Researcher: The target is ribonuclease P protein subunit p14, isoform X2, from Scomber, possibly just one domain of it: MKSDNKKDEPAVFKRVVSKNASPYNYMKVSLVLEDESTRLTAIELKQFIITGLKSLYGEVGAALSFDLLKYDEDTLTAFLRVSSRGLVKLWSSLTLLGFYQNQACAFRVLQVSPFLLALTGNSRDLQLD

The starting nanobody, numbered sequentially along its chain, is: EVQLQASGGGFVQPGGSLRLSCAASGYNFGTFNMGWFRQAPGKEREFVSAINAGGSGSTYYADSVKGRFTISRDNSKNTVYLQMNSLRAEDTATYYCAPVVRRRGRFRVRSDDYWGQGTQVTVSS

Modelled complex:
Amino acid sequence: MKSDNKKDEPAVFKRVVSKNASPYNYMKVSLVLEDESTRLTAIELKQFIITGLKSLYGEVGAALSFDLLKYDEDTLTAFLRVSSRGLVKLWSSLTLLGFYQNQACAFRVLQVSPFLLALTGNSRDLQLD
Amino acid sequence: EVQLQASGGGFVQPGGSLRLSCAASGYNFGTFNMGWFRQAPGKEREFVSAINAGGSGSTYYADSVKGRFTISRDNSKNTVYLQMNSLRAEDTATYYCAPVVRRRGRFRVRSDDYWGQGTQVTVSS
Repeated sequence: MKSDNKKDEPAVFKRVVSKNASPYNYMKVSLVLEDESTRLTAIELKQFIITGLKSLYGEVGAALSFDLLKYDEDTLTAFLRVSSRGLVKLWSSLTLLGFYQNQACAFRVLQVSPFLLALTGNSRDLQLD
Repeated sequence: EVQLQASGGGFVQPGGSLRLSCAASGYNFGTFNMGWFRQAPGKEREFVSAINAGGSGSTYYADSVKGRFTISRDNSKNTVYLQMNSLRAEDTATYYCAPVVRRRGRFRVRSDDYWGQGTQVTVSS
């Protein structure tokens, strides 16, 4: 039996305060498609994500602002920035997207963080402009 | 159903050039990755070249044709091209175009239903 002393006290409020320090969240995602040769430009990827937002949340969702900070077309791996208020909408829309044009697909959400550098775990892998 | 018509084949001397065309009909031509395959008499059909529909338009070539063949596409005409330069006798084959997929590092036709009649290329003195 684990040592159980759970602090059910207002430590939750402390964590909530720390959470409110960041206006943005960052997502590292990769798009996996049935066809390994299929590629998207940054514009095509962003438009595809917008269709998911529109499908789930209508025109209000299509207006959700997010940024594509870094994108590797060869691995279909992207770093997205979105307001913390928009994170759930963006994440839900990525999870819903299961079909791209004429093939099955899935987004893999690899990491989510209020800090960009946390997404790599290795600053050498992230080339900032 | 996408219908594919390959054309532009013919008889050519070694070292010559030909340009093959593959006209497709269908709503989503611009969304298909397209490729060329060839089949010589008595041999299995083999991959020649492929071009992505999206992205930066990446191209792929079999080792036997790299540097001599160039694939391209014109989505406004629903057409894929294969420019064949420095032709050799071993390039003699029926050439087919088809939508392709890449799985486990290999290009394959998306469905056997896409094999049309092809176009004959004969390279001989």

Modeller: All structures and binding effects here are computed rather than measured.

Researcher: What does N52L/F107Y/R110G do to the starting nanobody?

Modeller: It is predicted to diminish binding sharply. In the starting design, N52 in CDR2 hydrogen-bonds to the target's S37 backbone, while in CDR3, F107 rests against S37 and R110 forms a salt bridge with the target's D35. Leucine cannot make that side-chain hydrogen bond, and glycine has no charge. The variant has no reliable pose, and no single edit can be blamed. The start remains the incumbent, the best design so far.

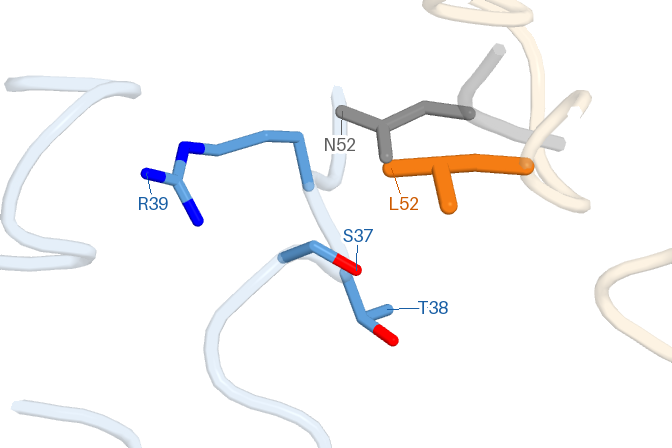
N52L beside target S37, T38 and R39, with the old side chain gray, the new one orange and target residues blue. Here and below, any dashes link polar atoms that lie close in one sampled model; some don't hold up in repeat predictions, and the text doesn't count them.

Researcher: How about R104M, in CDR3?

Modeller: It is predicted to be harmless, but no improvement, so it is not kept. The binder's residue 104 hydrogen-bonds to the target's E36 through its backbone, which methionine does equally well. Despite the acidic neighbour, the arginine's charge seems dispensable.

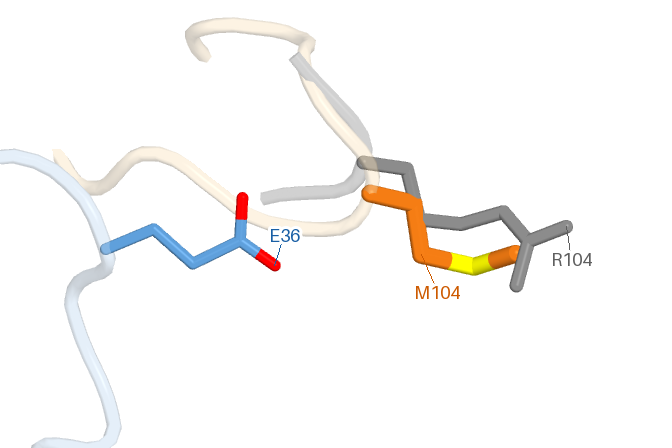
R104M with target E36.

Researcher: And V100Y, in the same loop?

Modeller: Computed binding goes down steeply. The binder's V100 only grazes the target's D35, and with tyrosine the complex cannot be placed with confidence. A large ring may crowd this spot or disturb the base of CDR3. Valine stays.

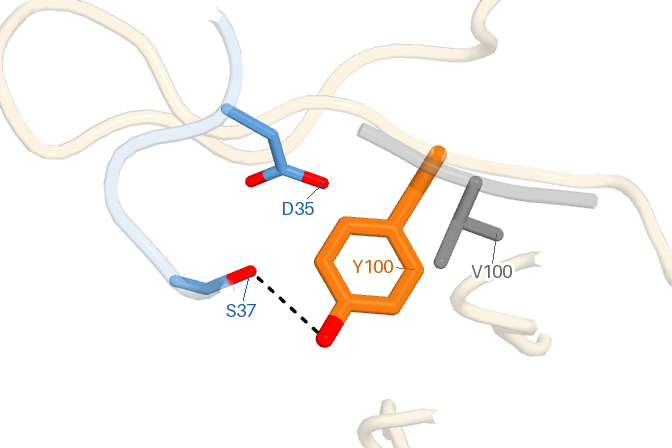
V100Y near target D35 and S37.

Researcher: What happens with G54N/R102I?

Modeller: That design is a much poorer predicted binder and is set aside. G54 in CDR2 lightly brushes the target's R39 and E44. R102 in CDR3 is more involved, using its backbone to hydrogen-bond with the target's D35 and E36 while lying against E36 and S37. A branched, nonpolar isoleucine might fit this polar stretch badly, but there is no dependable pose, and the pair alone cannot separate the edits.

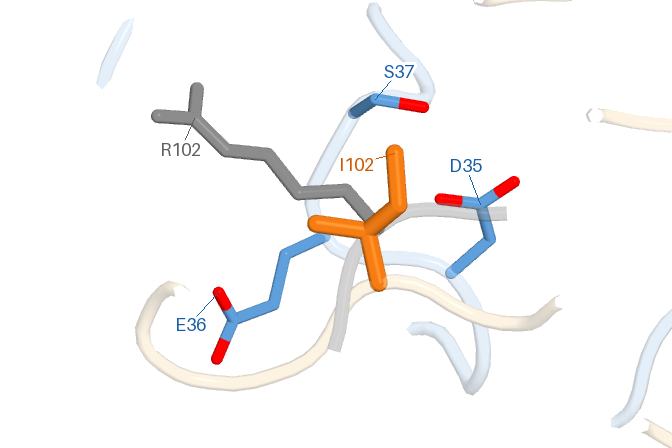
R102I alongside target D35, E36 and S37.

Researcher: What does V100T give?

Modeller: It is predicted to boost binding, and this design becomes the incumbent. Threonine skims the target's D35 just as valine does, so the contacts don't explain the gain. It keeps roughly valine's shape while swapping a methyl for a hydroxyl, which may suit the polar surroundings.

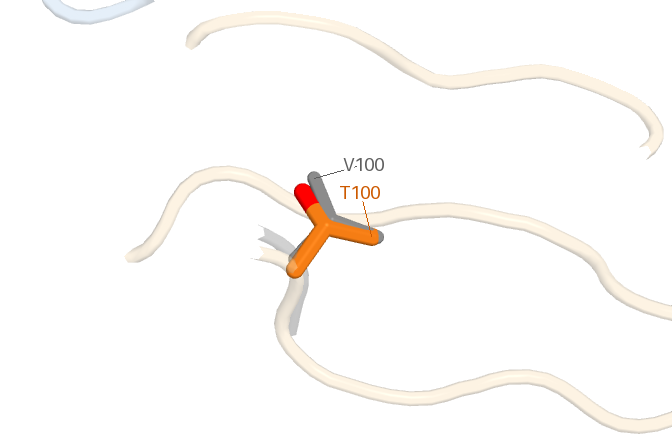
V100T, with no target residue close enough to be drawn.

Researcher: With T100 in place, how does F32V fare?

Modeller: The edit is predicted to be harmful and is dropped. The ring of F32, in CDR1, sits against the target's N102, whereas valine makes no lasting contact with the target. It is probably too short to reach.

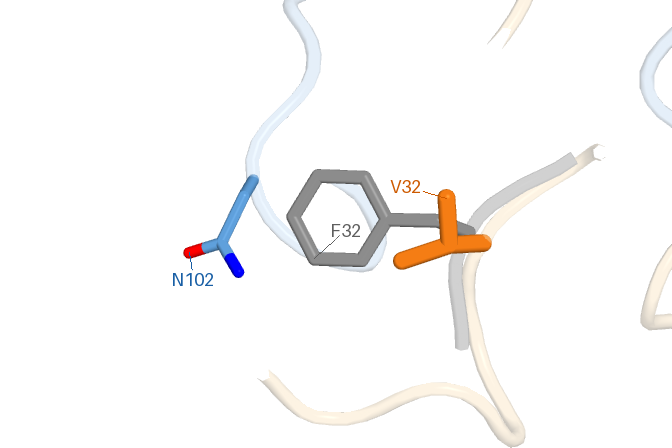
F32V with target N102.

Researcher: What about T100Y/V101Y?

Modeller: Computed binding falls a long way, leaving the incumbent unchanged. The binder's T100 is at the fringe of the target's D35, and V101 presses against that aspartate. With tyrosines at both positions, no convincing pose emerges. Tyrosine at 100 is already damaging alone, so this says little about position 101.

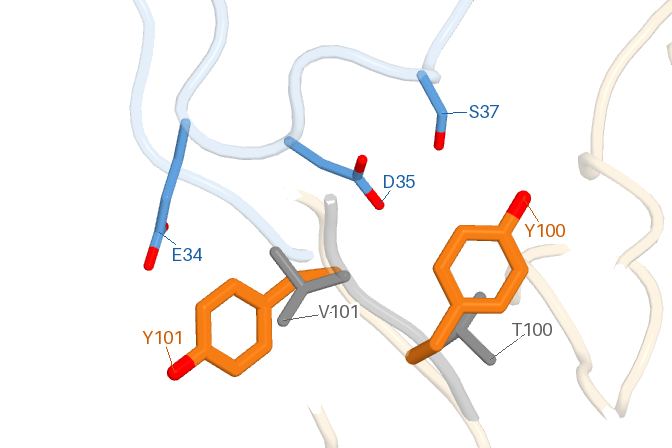
T100Y/V101Y laid onto the earlier design's pose, near target E34, D35 and S37.

Researcher: How does N33T/N52Y/G55L compare?

Modeller: It is predicted to diminish binding severely and is not carried forward. In the starting complex, N33 in CDR1 hydrogen-bonds to the target's D35, S37 and T38, and N52 to the S37 backbone. The backbone of the binder's G55 bonds to the target's R39 and E44. Shortening one amide and adding bulk at the other positions could disrupt this close polar fit, although the new pose is too uncertain to show how.

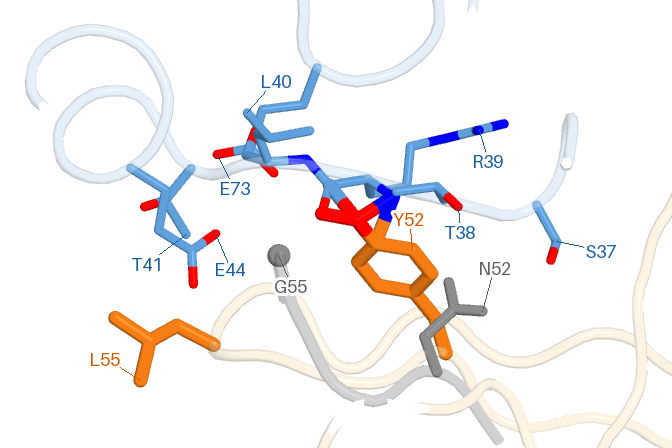
N52Y and G55L by target residues S37 to T41, E44 and E73.

Researcher: And G54N by itself?

Modeller: Computed binding is essentially unchanged, so glycine stays. The new asparagine hydrogen-bonds to the target's E44, and the binder's N52 gains a bond to S37, but its S56 loses its bonds to the target's E73. These changes may cancel. The result points to R102I as the likelier problem in the earlier pair, though that design has valine at 100.

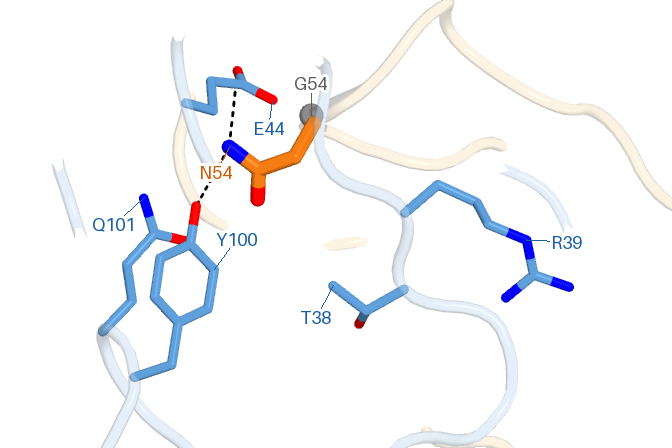
G54N among the target's T38, R39, E44, Y100 and Q101.

Researcher: What does F32Q do?

Modeller: It makes a poorer predicted binder, and F32 is retained. Glutamine could in principle hydrogen-bond with the target's N102, yet it forms no persistent contact. Taken with valine, this suggests that a broad, rigid ring serves better here than a short or flexible side chain.

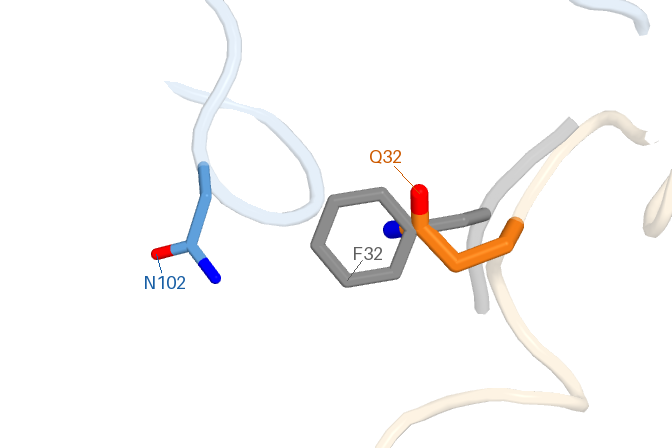
F32Q with target N102.

Researcher: How does F32Y/V101I turn out?

Modeller: Computed binding goes up, and both edits enter the incumbent. The binder's Y32 preserves the ring contact with the target's N102. I101 still meets the target's D35 and now reaches E34 too. Even acidic residues have methylene groups for a nonpolar side chain to lean on, so the extra reach may help, but this design cannot divide the credit.

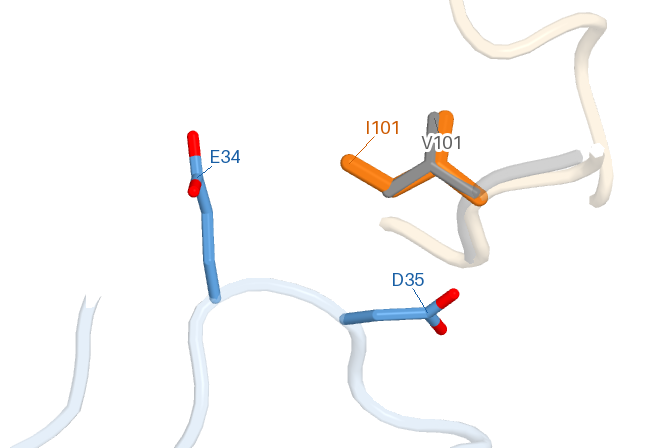
V101I against target E34 and D35.

Researcher: What is the effect of N33S/G55E?

Modeller: The pair is predicted to be very harmful and is discarded. The incumbent's N33 hydrogen-bonds to the target's D35 and T38, while the shorter serine holds only D35. The binder's E55 keeps the backbone bond to the target's E44 but loses the one to R39, and it puts a negative charge beside E44's own. The binder's S56 also lets go of the target's E73. Both repulsion and lost hydrogen bonds could contribute.

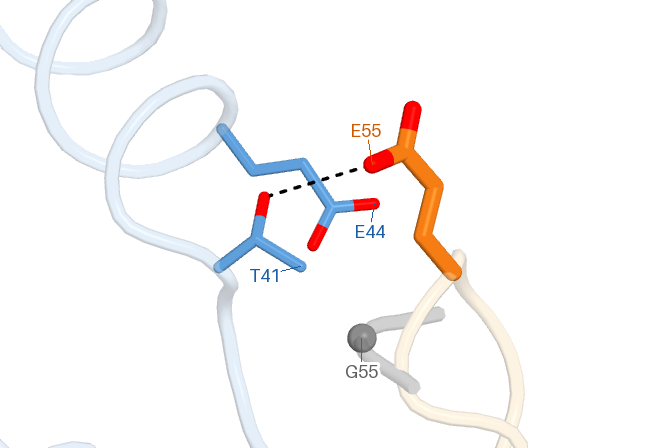
G55E near target T41 and E44, with the old binder laid onto the new pose.

Researcher: And G30S/S58R/R106V?

Modeller: This is a better predicted binder, and it takes over as incumbent with all three edits. Binder positions 30 and 106 make no regular target contact before or after. Neither does S58 in CDR2, but R58 forms salt bridges with the target's E73 and D74 and lies along R39, despite their like charges.

Nearby bonds rearrange. The binder's N52 and S56 now bond to the R39 backbone, and N52 touches the target's T38, while G55 gives up its bond to R39 and S56 its bonds to E73. R58 is the most plausible source of the gain, though it is not isolated.

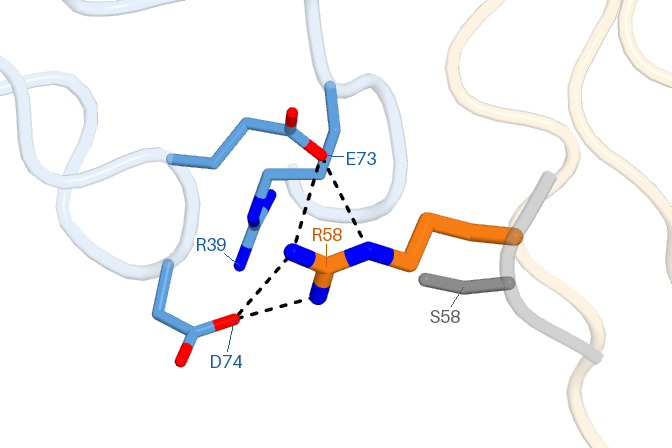
S58R with target R39, E73 and D74.

Researcher: What comes of N52S/R58G?

Modeller: Computed binding drops heavily, so the incumbent stands. The binder's S52 still bonds to the target's S37 backbone but no longer reaches T38 or R39. G58 loses the target altogether, including the salt bridges to E73 and D74. Some earlier bonds return, such as binder G55 to target R39, but apparently cannot compensate. Either edit could account for much of the loss.

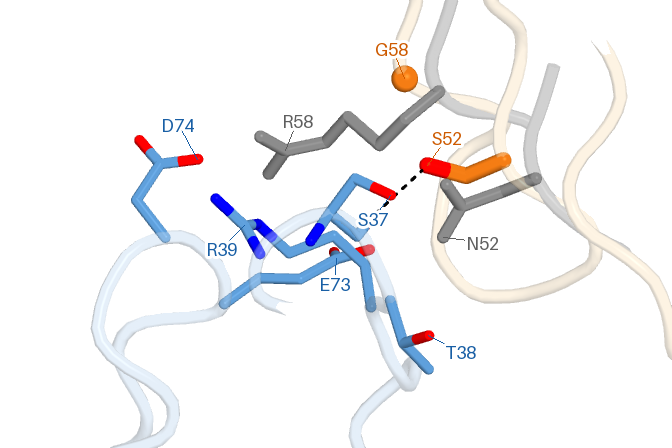
N52S/R58G with target S37, T38, R39, E73 and D74.

Researcher: How about N52Q alone?

Modeller: It is predicted to diminish binding, so asparagine stays. Glutamine retains the bond to the target's S37 backbone and sits against S37 and T38, but both it and the binder's S56 lack the incumbent's bonds to the R39 backbone. The amide chemistry is the same, so the extra methylene probably spoils the geometry.

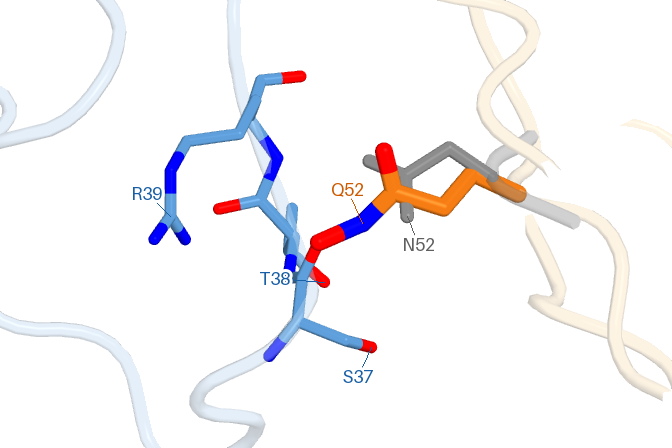
N52Q beside target S37, T38 and R39.

Researcher: What if I101V restores the original residue?

Modeller: Computed binding goes down, and isoleucine is kept. Valine touches the target's D35 but falls short of E34. CDR2 also reverts toward its earlier arrangement, with N52 and S56 losing the target's R39 backbone, G55 regaining it, and S56 returning to E73. This single edit supports a contribution from I101 itself, perhaps partly through how the whole nanobody sits.

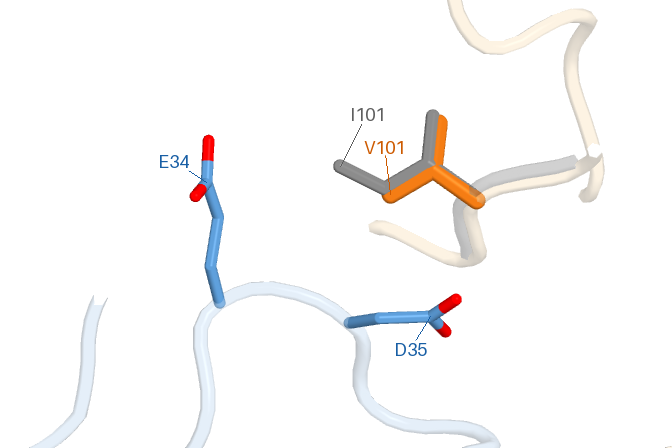
I101V with target E34 and D35.

Researcher: And G55S/S56Q/I101F?

Modeller: That is a far poorer predicted binder, and it is not adopted. The binder's S55 adds a side-chain hydrogen bond to the target's E44, but Q56 leaves R39 for T41, and F101 contacts D35 without E34. The binder's N52 also loses T38 and the R39 backbone, and R110 loses a bond to the target's N102 backbone. The added bond seems outweighed, though the edits' separate effects are unknown.

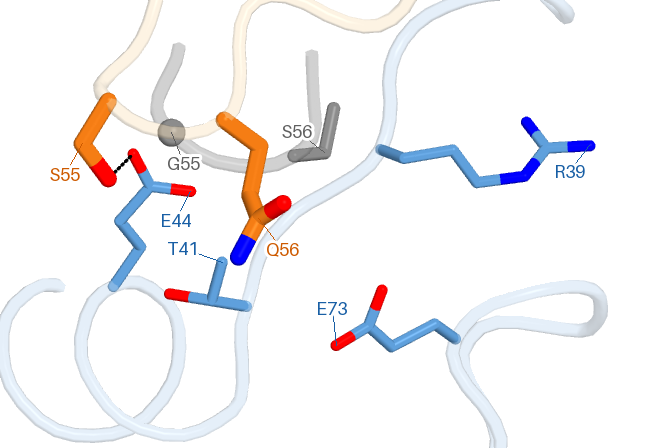
G55S and S56Q near target R39, T41, E44 and E73.

Researcher: Which design is best overall?

Modeller: The one carrying G30S/F32Y/S58R/V100T/V101I/R106V. It is a far better predicted binder than the start, with a confidently modelled interface. Its sequence is: EVQLQASGGGFVQPGGSLRLSCAASGYNFSTYNMGWFRQAPGKEREFVSAINAGGSGRTYYADSVKGRFTISRDNSKNTVYLQMNSLRAEDTATYYCAPTIRRRGVFRVRSDDYWGQGTQVTVSS

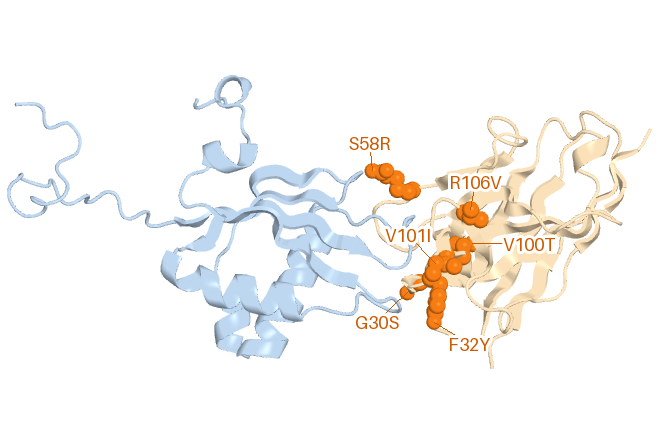
The whole final complex, with the target pale blue, the binder pale orange and side chains that differ from the start as orange spheres.

Researcher: What does this target want from a binder?

Modeller: The predictions favor a close fit along its loop from E34 to R39. The backbone of binder residues 102, 104 and 105 holds the acidic D35 and E36, while Y60 and F107 rest against S37. Asparagines at binder positions 33 and 52 supply hydrogen bonds, with evidence from a single edit only at 52.

Elsewhere on the binder, they favor isoleucine at 101 to span the target's E34 and D35, a small polar threonine at 100, and an aromatic ring at 32 against the target's N102. Arginine at 58 appears to suit the target's E73 and D74, whereas position 104 can do without its charge.

They disfavor tyrosine at 100, valine or glutamine at 32, and a longer amide at 52. Less certainly, since these edits come in combinations, avoid isoleucine at 102 and replacing G55, particularly with an acid next to the target's E44. A new hydrogen bond is not expected to help if the surrounding ones are lost in exchange.